Designing a minibinder against a ChrR-like cupin protein

The binder covers a surface made of a helix near the target's C terminus, the strand leading into it, and neighbouring loops and strands. The target is a ChrR-like cupin domain-containing protein from Pseudomonadota, possibly just one domain of it. The binder has 69 residues, arranged as two helices joined by a long loop.

Target sequence: MTSQTATASSRDTLLSLDPASLPWVPWAMPGTQFKLLSADPESGRFSLMIRLEKNCNAPSHRHIGAVEGLVLEGGFHYDDAPDVRYTAGMYVLERDGAVHRPVSPEGAVMFAVFHGPIEGLDDEGNVTGRIGCGWHVRTWGAALAAISSPSPSR

Starting binder: VYENMTKSELKKKAKKYLKQLDELNGGSGGFLFDDDYYSSDDDDDEKKRKEKKKLYYELLKIQRNYQNR

Predicted starting complex, target first:
Amino acid sequence: MTSQTATASSRDTLLSLDPASLPWVPWAMPGTQFKLLSADPESGRFSLMIRLEKNCNAPSHRHIGAVEGLVLEGGFHYDDAPDVRYTAGMYVLERDGAVHRPVSPEGAVMFAVFHGPIEGLDDEGNVTGRIGCGWHVRTWGAALAAISSPSPSR
Amino acid sequence: VYENMTKSELKKKAKKYLKQLDELNGGSGGFLFDDDYYSSDDDDDEKKRKEKKKLYYELLKIQRNYQNR
């Protein structure tokens, strides 16, 4: 087999990366982080690694477009169906317009593909924020630009 | 062309593009809403949306080259 760089001909049609080499970046909700894997500004689709910290209890949110997730570590449940737990290896599809509140007592790591933005909701159902492809590209870019100067006291 | 830049040069380029995105978003540093991809027939909004998309693609290229080092 050739080396990893022996055939570099498909650079515009192939994206590959090792998520373990990427930092976790704070996501929109406390106790959550993400890694940006891919994004398509034209369609608005983006793909993330997502980490829910132990005892994560994020507010309700709505998806514009479907979200496909695969649990890699730990697990979560939805607040209105706590008897159904989603753990490593399980696939979850949230349909366009679905409103869900994930709860993760043990924490979780997931891969997810978003076909549109995420809308945060308050207790009355009002949209309090919307984050899509552009927000993730900007946030990831800013975090990477800041990493090159780690604190000496860390 | 990004392949030939150092990490420091890539960082400067990314910061420049992020500043341009801030300006297109009206200069607010931490706005909460991102609706860049839901189309509008307003010519000025569409022009800004296209410019933002170009900057997003450039940022993605920089991020990939930075991460592959």

All structures and outcomes here are computed, with predicted complexes judged at their interface, and none is measured. Each mutant is built on the incumbent, the best design so far, and compared with it. Substitutions are always in the binder, and they come in groups, so individual causes must be inferred.

Mutant 1. The substitutions are A14V/G30S/R64K. A14 in the first helix and G30 in the loop have no lasting contacts, while R64 in the second helix rests against target L15. With these in place, the target is predicted to be engaged better, and this mutant becomes the incumbent. V14 reaches target G141 and A145, and S30 grazes target R138. K64 keeps the old contact and hydrogen-bonds to the backbone of target R11 and L14. Both the added nonpolar bulk and the hydrogen bonds may help.

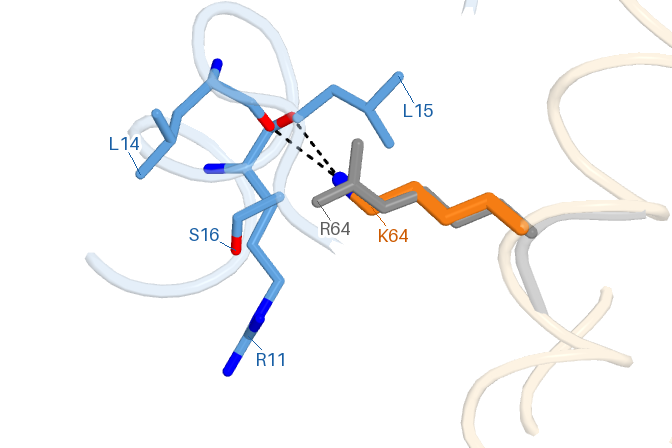
R64K beside target R11, L14, L15 and S16, with the old side chain gray, the new one orange and target residues blue. Only one of the repeated predictions is pictured each time, with dashes for its possible hydrogen bonds; the text goes by what most predictions agree on, which may be fewer bonds.

Mutant 2. In N25F/L32D/Y57Q, N25 starts out brushing target R138, and L32 pairs backbone to backbone with target R130 while touching W135. Y57 lies against target P41 and hydrogen-bonds to D40 and the E42 backbone. Following these substitutions, the modelled complex is less stable. F25 settles against target R138, but D32 loses the backbone pairing and Q57 keeps only the proline contact. The lost hydrogen bonds probably outweigh the new packing.

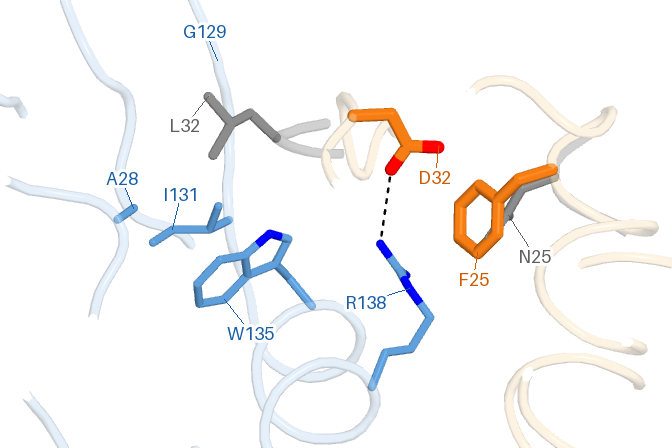
L32D and N25F with target G129, I131, W135 and R138.

Mutant 3. K11Y/L32V/Y66H alters L32 again, along with K11, which touches target A145 and hydrogen-bonds to the I147 backbone, and Y66, which skims target L144 and I147. In predicted binding, the advantage goes to the incumbent. Y11 lacks the hydrogen bond, V32 keeps its backbone pairing but leaves target W135, and H66 only skims target L144. Binder K64 also loses its hydrogen bonds, so several small losses may add up.

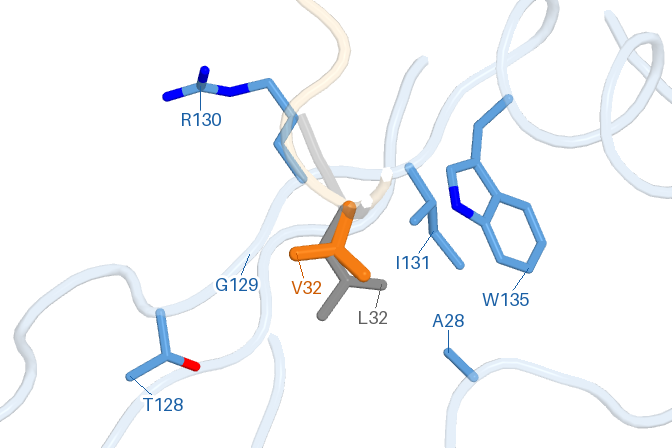
L32V with target T128, G129, R130, I131 and W135.

Mutant 4. Next is L18Y/D34Y/Q63T. L18 sits against target R138 and A142, and Q63 against target W140. D34, in the loop, hydrogen-bonds to the backbone of target R130, G132 and W135 and forms a salt bridge with R138. Engineered into the incumbent, these substitutions are predicted to loosen binding greatly. The binder cannot be placed reliably, so there are no new contacts to read. D34Y is a plausible suspect, since a small carboxylate suits the start of a helix, where backbone NH groups need partners, and tyrosine does not.

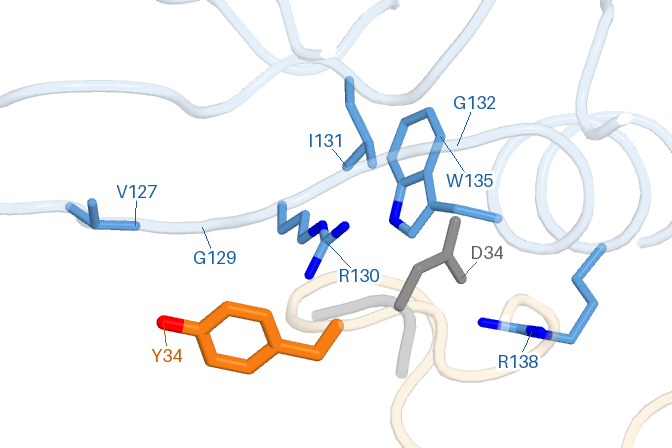
D34Y with target R130, G132, W135 and R138.

Mutant 5. K13Q/L32K/K52R changes two helix lysines that make no regular contact with the target, plus L32, which meets target R130 and W135. Predicted binding improves, and this mutant is the new incumbent. Q13 and R52 stay out of contact, while K32 keeps the backbone pairing but leaves target W135. Binder D35 gains a salt bridge to target R130, although binder Y38 releases that arginine and binder K53 loses its bridge to target E42. Lysine may suit the acidic binder loop better than leucine, but the contacts do not settle the cause.

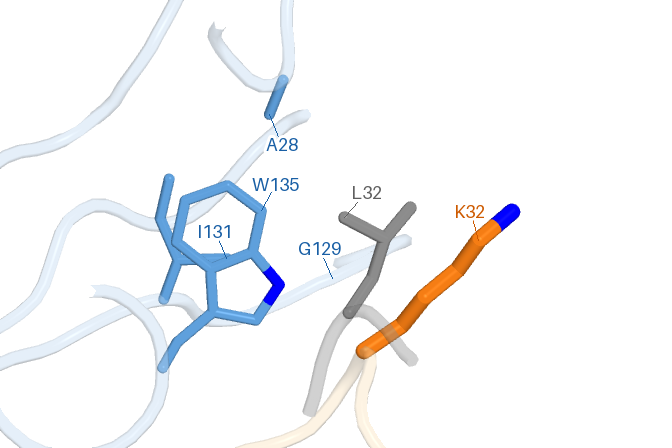
L32K near target A28, G129, I131 and W135.

Mutant 6. In F31P/E46A/Q63R, F31 lightly touches target W135 and R138, and E46 has no partner. Q63 lies against target W140 and hydrogen-bonds to the V137 backbone. With this set in place, the target is predicted to be engaged worse. P31 meets target R138, and R63 reaches over to the backbone of target L36 and L37. Meanwhile, binder V14, K64 and Q67 each give up an interaction, suggesting that the longer arginine disturbs the seating of the helices.

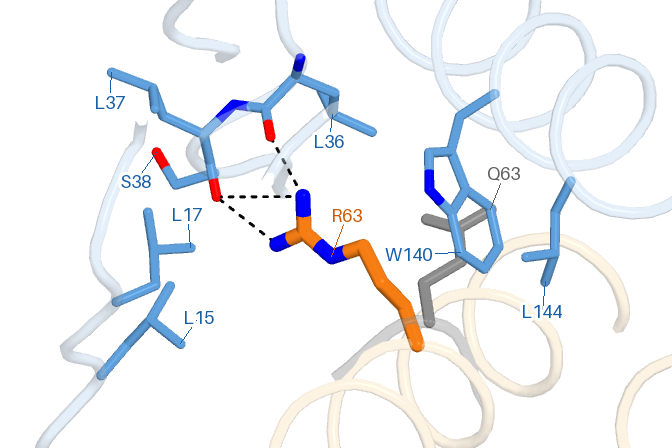
Q63R with target L36, L37, S38 and W140.

Mutant 7. L21I/Y37A/Q67L touches each segment of the binder. L21 contacts target R138, Y37 nestles against target I64, G116 and P117, and Q67 meets target L22 and hydrogen-bonds to W140. Following these substitutions, the modelled complex is far less stable. I21 keeps its contact, L67 trades the hydrogen bond for contact with target L144, and A37 no longer reaches the target. Binder D34 also loses hydrogen bonds, so the tyrosine ring may help hold the loop in position.

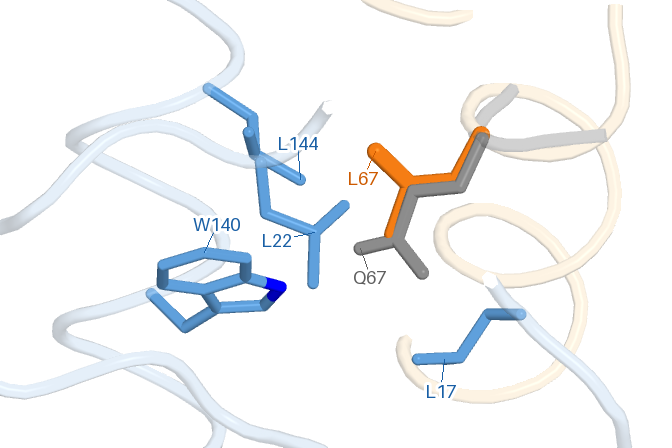
Q67L with target L17, L22, W140 and L144.

Mutant 8. G29M/Y37A/Q67L replaces the same Y37 and Q67, this time with G29, a loop residue with no stable contact. The predicted advantage lies heavily with the incumbent. M29 finds no partner, A37 and L67 behave as before, and binder D35 loses its salt bridge to target R130. The repeated result points to the shared pair without separating its members.

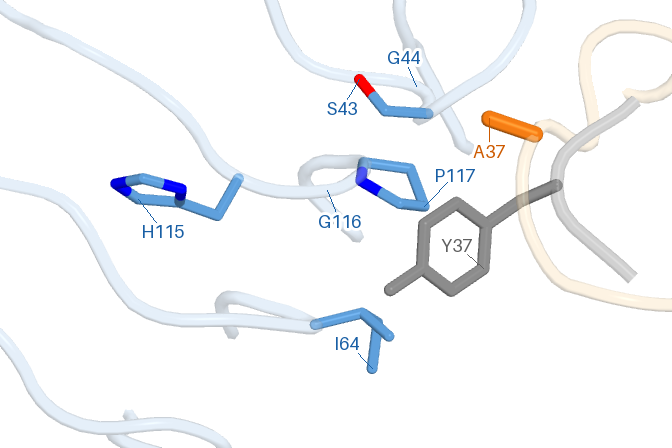
Y37A near target I64, H115, G116 and P117.

Mutant 9. F33Y/Y37D/Y57Q replaces three aromatics. F33 lies along target V127 to R130, Y37 covers the target I64 patch, and Y57 engages target D40 to E42. These substitutions are expected to loosen binding greatly. Y33 retains only target G129, D37 loses touch, and Q57 again lacks the tyrosine's hydrogen bonds. A short, charged side chain is probably a poor replacement for a ring on a largely nonpolar patch.

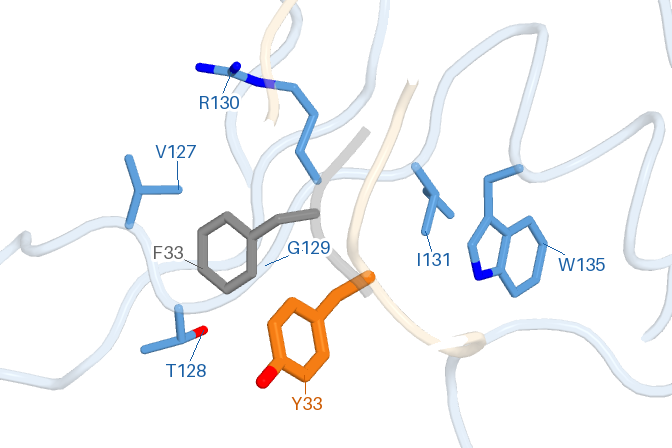
F33Y along target V127, T128, G129 and R130.

Mutant 10. In D34Q/D35E/K64E, D34 starts out hydrogen-bonded to target R130, G132 and W135, and D35 forms a salt bridge with that arginine. K64 touches target L15 and bonds to the L14 backbone. Predicted binding worsens sharply. E35 keeps the bridge, but Q34 only brushes target R130, and binder K32 loses its backbone pairing. E64 still touches target L15 but cannot donate a hydrogen bond. Aspartate's length and charge both seem to matter at position 34.

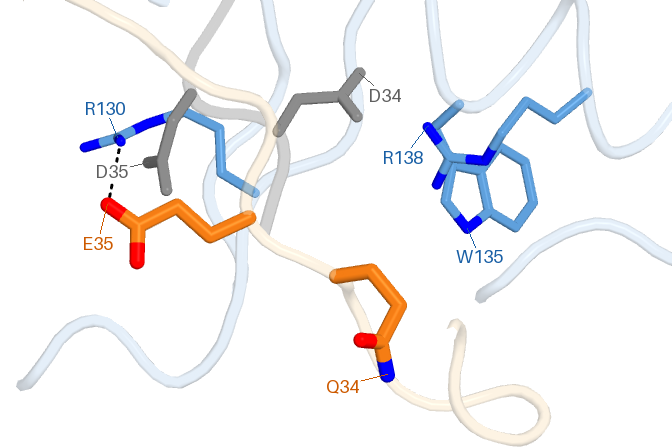
D34Q and D35E with target R130, W135 and R138, the old binder laid onto the new pose.

Mutant 11. V14A/Y37A/Q63R changes V14, which touches target G141 and A145, Y37 on the target I64 patch, and Q63 beside target V137 and W140. With these in place, the target is predicted to be engaged far worse. A14 just grazes target L144, and A37 keeps only target P117. R63 again bonds to target L36 and L37, while binder K64 and Q67 lose the same interactions as in mutant 6. The recurrence suggests that the arginine displaces its neighbours.

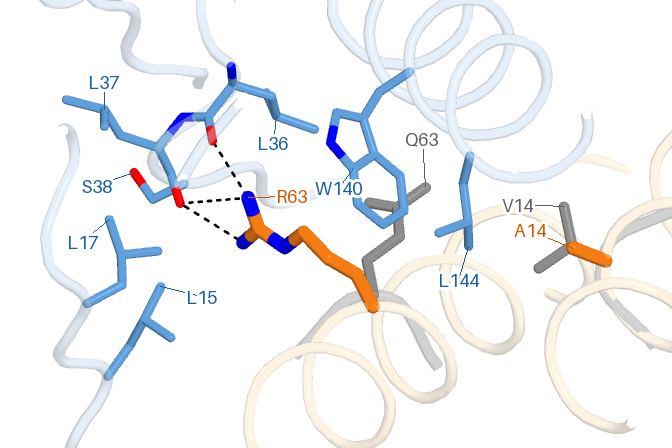
Q63R and V14A with target L36, L37, W140 and L144.

Mutant 12. Y37A/Y57V/Q63R combines the last mutant's substitutions at Y37 and Q63 with one at Y57, the partner of target D40, P41 and E42. The resulting complex is computed to be less stable. A37 is out of contact, V57 touches only target P41, and R63 makes the same detour. Binder Y38 picks up target R130, which might cushion the loss, but the contacts do not clearly explain why it is milder than in mutant 11.

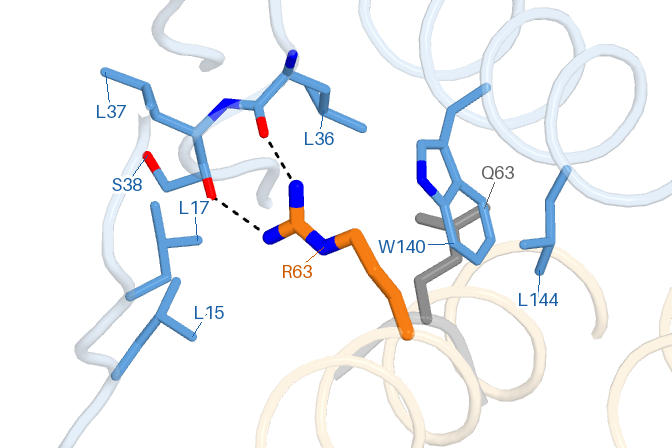
Q63R with target L15, L36, L37 and W140.

Mutant 13. In K7E/L21T/Y56V, K7 has no target partner, L21 contacts target R138, and Y56 spans target P41, G134, V137 and R138. In predicted binding, the incumbent wins by a wide margin. No trustworthy complex emerges. Valine is probably too small to bridge the target's loop and helix as the tyrosine does, although L21T also removes nonpolar surface beside target R138.

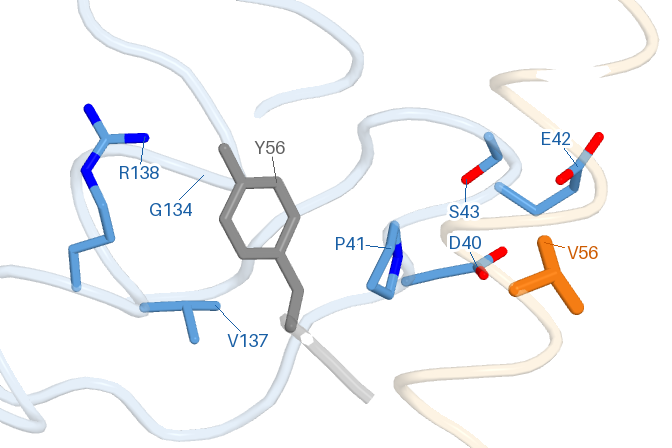
Y56V laid onto the earlier design's pose, with target P41, G134, V137 and R138.

Mutant 14. S8E/V14A/K32L changes the noncontacting S8 and restores two starting residues. V14 touches target G141 and A145, and K32 pairs with the target R130 backbone. Engineered into the incumbent, this set is predicted to loosen binding. E8 and A14 make no lasting contact, and L32 keeps the pairing. The lost valine packing is the most visible explanation, though a contribution from the other substitutions remains possible.

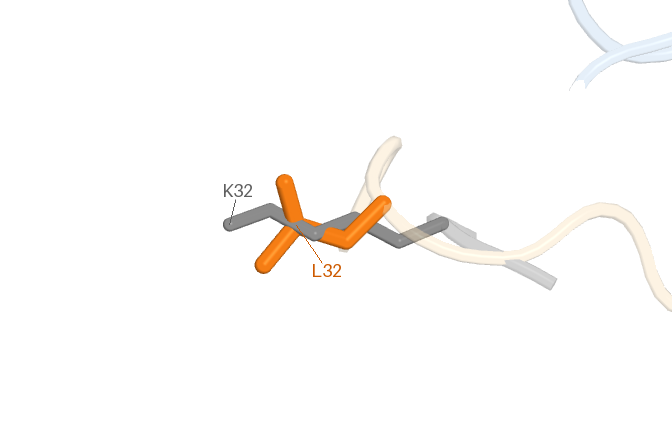
K32L, with no target residue close enough to be drawn.

Mutant 15. F31D/L60W/Q67M replaces F31, which skims target W135 and R138, L60, which fits against target A39, P41 and V137, and Q67, the partner of target L22 and W140. Predicted binding worsens greatly. D31 loses contact and M67 only grazes target L17 and S21. W60 shifts to target L15, S38 and A39, suggesting that it is too large for the leucine's site. Binder D34 loses hydrogen bonds as well.

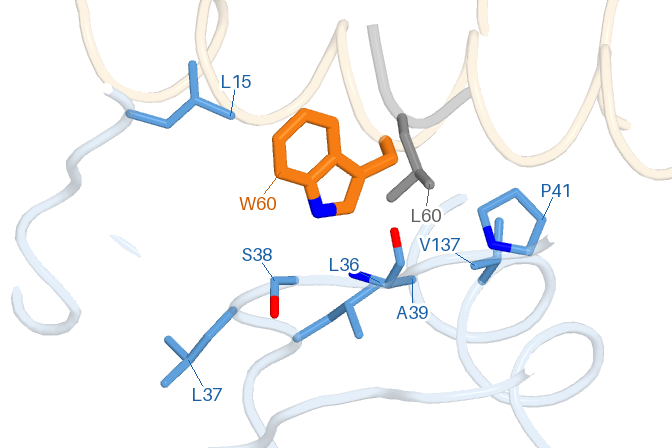
L60W with target L15, S38, A39, P41 and V137.

Mutant 16. D36H/Y37I/Y38M changes consecutive loop residues. D36 brushes target G134, Y37 covers target I64, G116 and P117, and Y38 brushes the same isoleucine. With these in place, the target is predicted to be engaged much worse. None of the replacements holds a contact, and binder D35 loses its salt bridge. Since isoleucine does not fill the role, position 37 may need the reach and flat face of a ring as well as hydrophobicity.

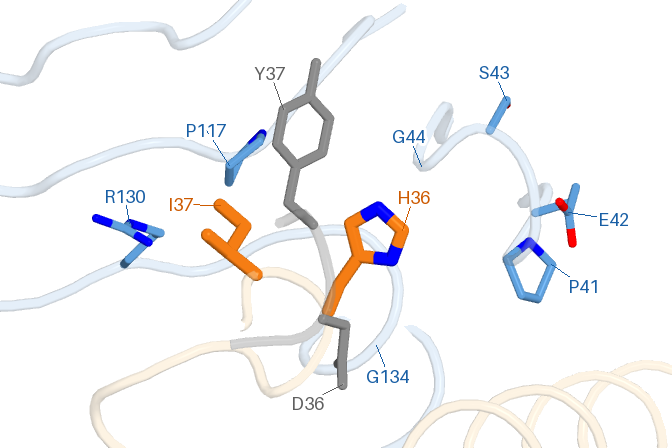
Y37I and D36H near target S43, G44, P117, R130 and G134.

Mutant 17. In F31W/F33Y/Q63L, F31 starts at the fringe of target W135 and R138, F33 along target V127 to R130, and Q63 against target V137 and W140. Following these substitutions, the modelled complex is less stable. W31 takes up target G129, while Y33 only skims target R130 and R138. L63 touches target G141 but has no side-chain hydrogen bond to offer. Even conservative aromatic swaps appear to rearrange this loop.

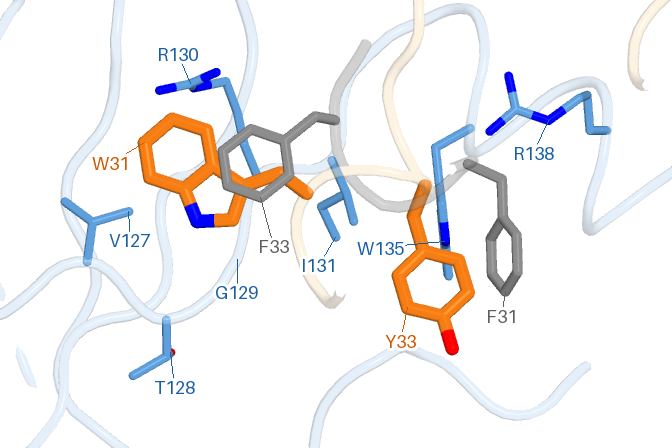
F31W and F33Y with target V127, G129, R130 and W135, the old binder laid onto the new pose.

Mutant 18. N25D/Y38V/K53N changes N25 and Y38, which lightly touch target R138 and I64 respectively, and K53, which rests against target P41. The predicted advantage goes strongly to the incumbent. D25 gains a salt bridge to target R138, V38 loses contact, and N53 stays against the proline. These contacts do not explain so large a drop.

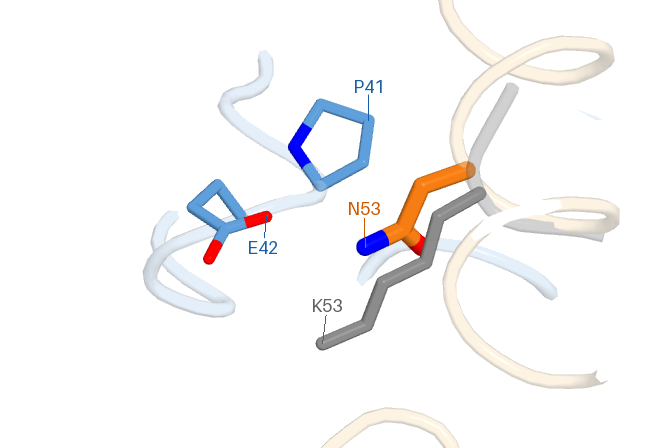
K53N beside target P41 and E42.

The best design overall is mutant 5, which carries A14V/G30S/R64K and K13Q/L32K/K52R. It is predicted to bind far better than the starting design, and its interface is modelled with confidence.

Final binder: VYENMTKSELKKQVKKYLKQLDELNGGSGSFKFDDDYYSSDDDDDEKKRKERKKLYYELLKIQKNYQNR

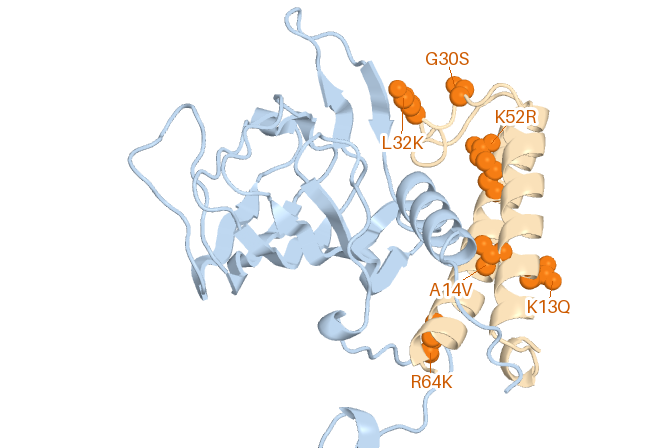
The final complex, with the target pale blue, the binder pale orange and side chains that differ from the start as orange spheres.

For this target, the predictions favor a binder that holds the strand with its loop and flanks the helix with its own helices. In the binder loop, they favor backbone pairing with target R130 at positions 32 and 34, with lysine at 32, phenylalanine at 33 and aspartate at 34 to cap the target helix. An acid at 35 pairs with the same arginine, and tyrosine at 37 covers target I64, G116 and P117.

In the binder helices, they favor nonpolar V14, L18 and L21 along the target helix, with Y56 and L60 bridging target P41 and V137. Precisely placed hydrogen bonds come from binder Y57 to target D40 and E42, Q63 to the target V137 backbone, K64 to the target L14 backbone, and Q67 to target W140.

The predictions discourage shrinking the tyrosines at binder positions 37, 56 and 57, replacing D34, putting larger residues at 60 or 63, and trading the glutamines at 63 and 67 for nonpolar side chains. An extra salt bridge is no guarantee of improvement, since the one from binder K53 to target E42 appears in several losing mutants. No substitution was tried alone, so these preferences are best supported where different mutants agree.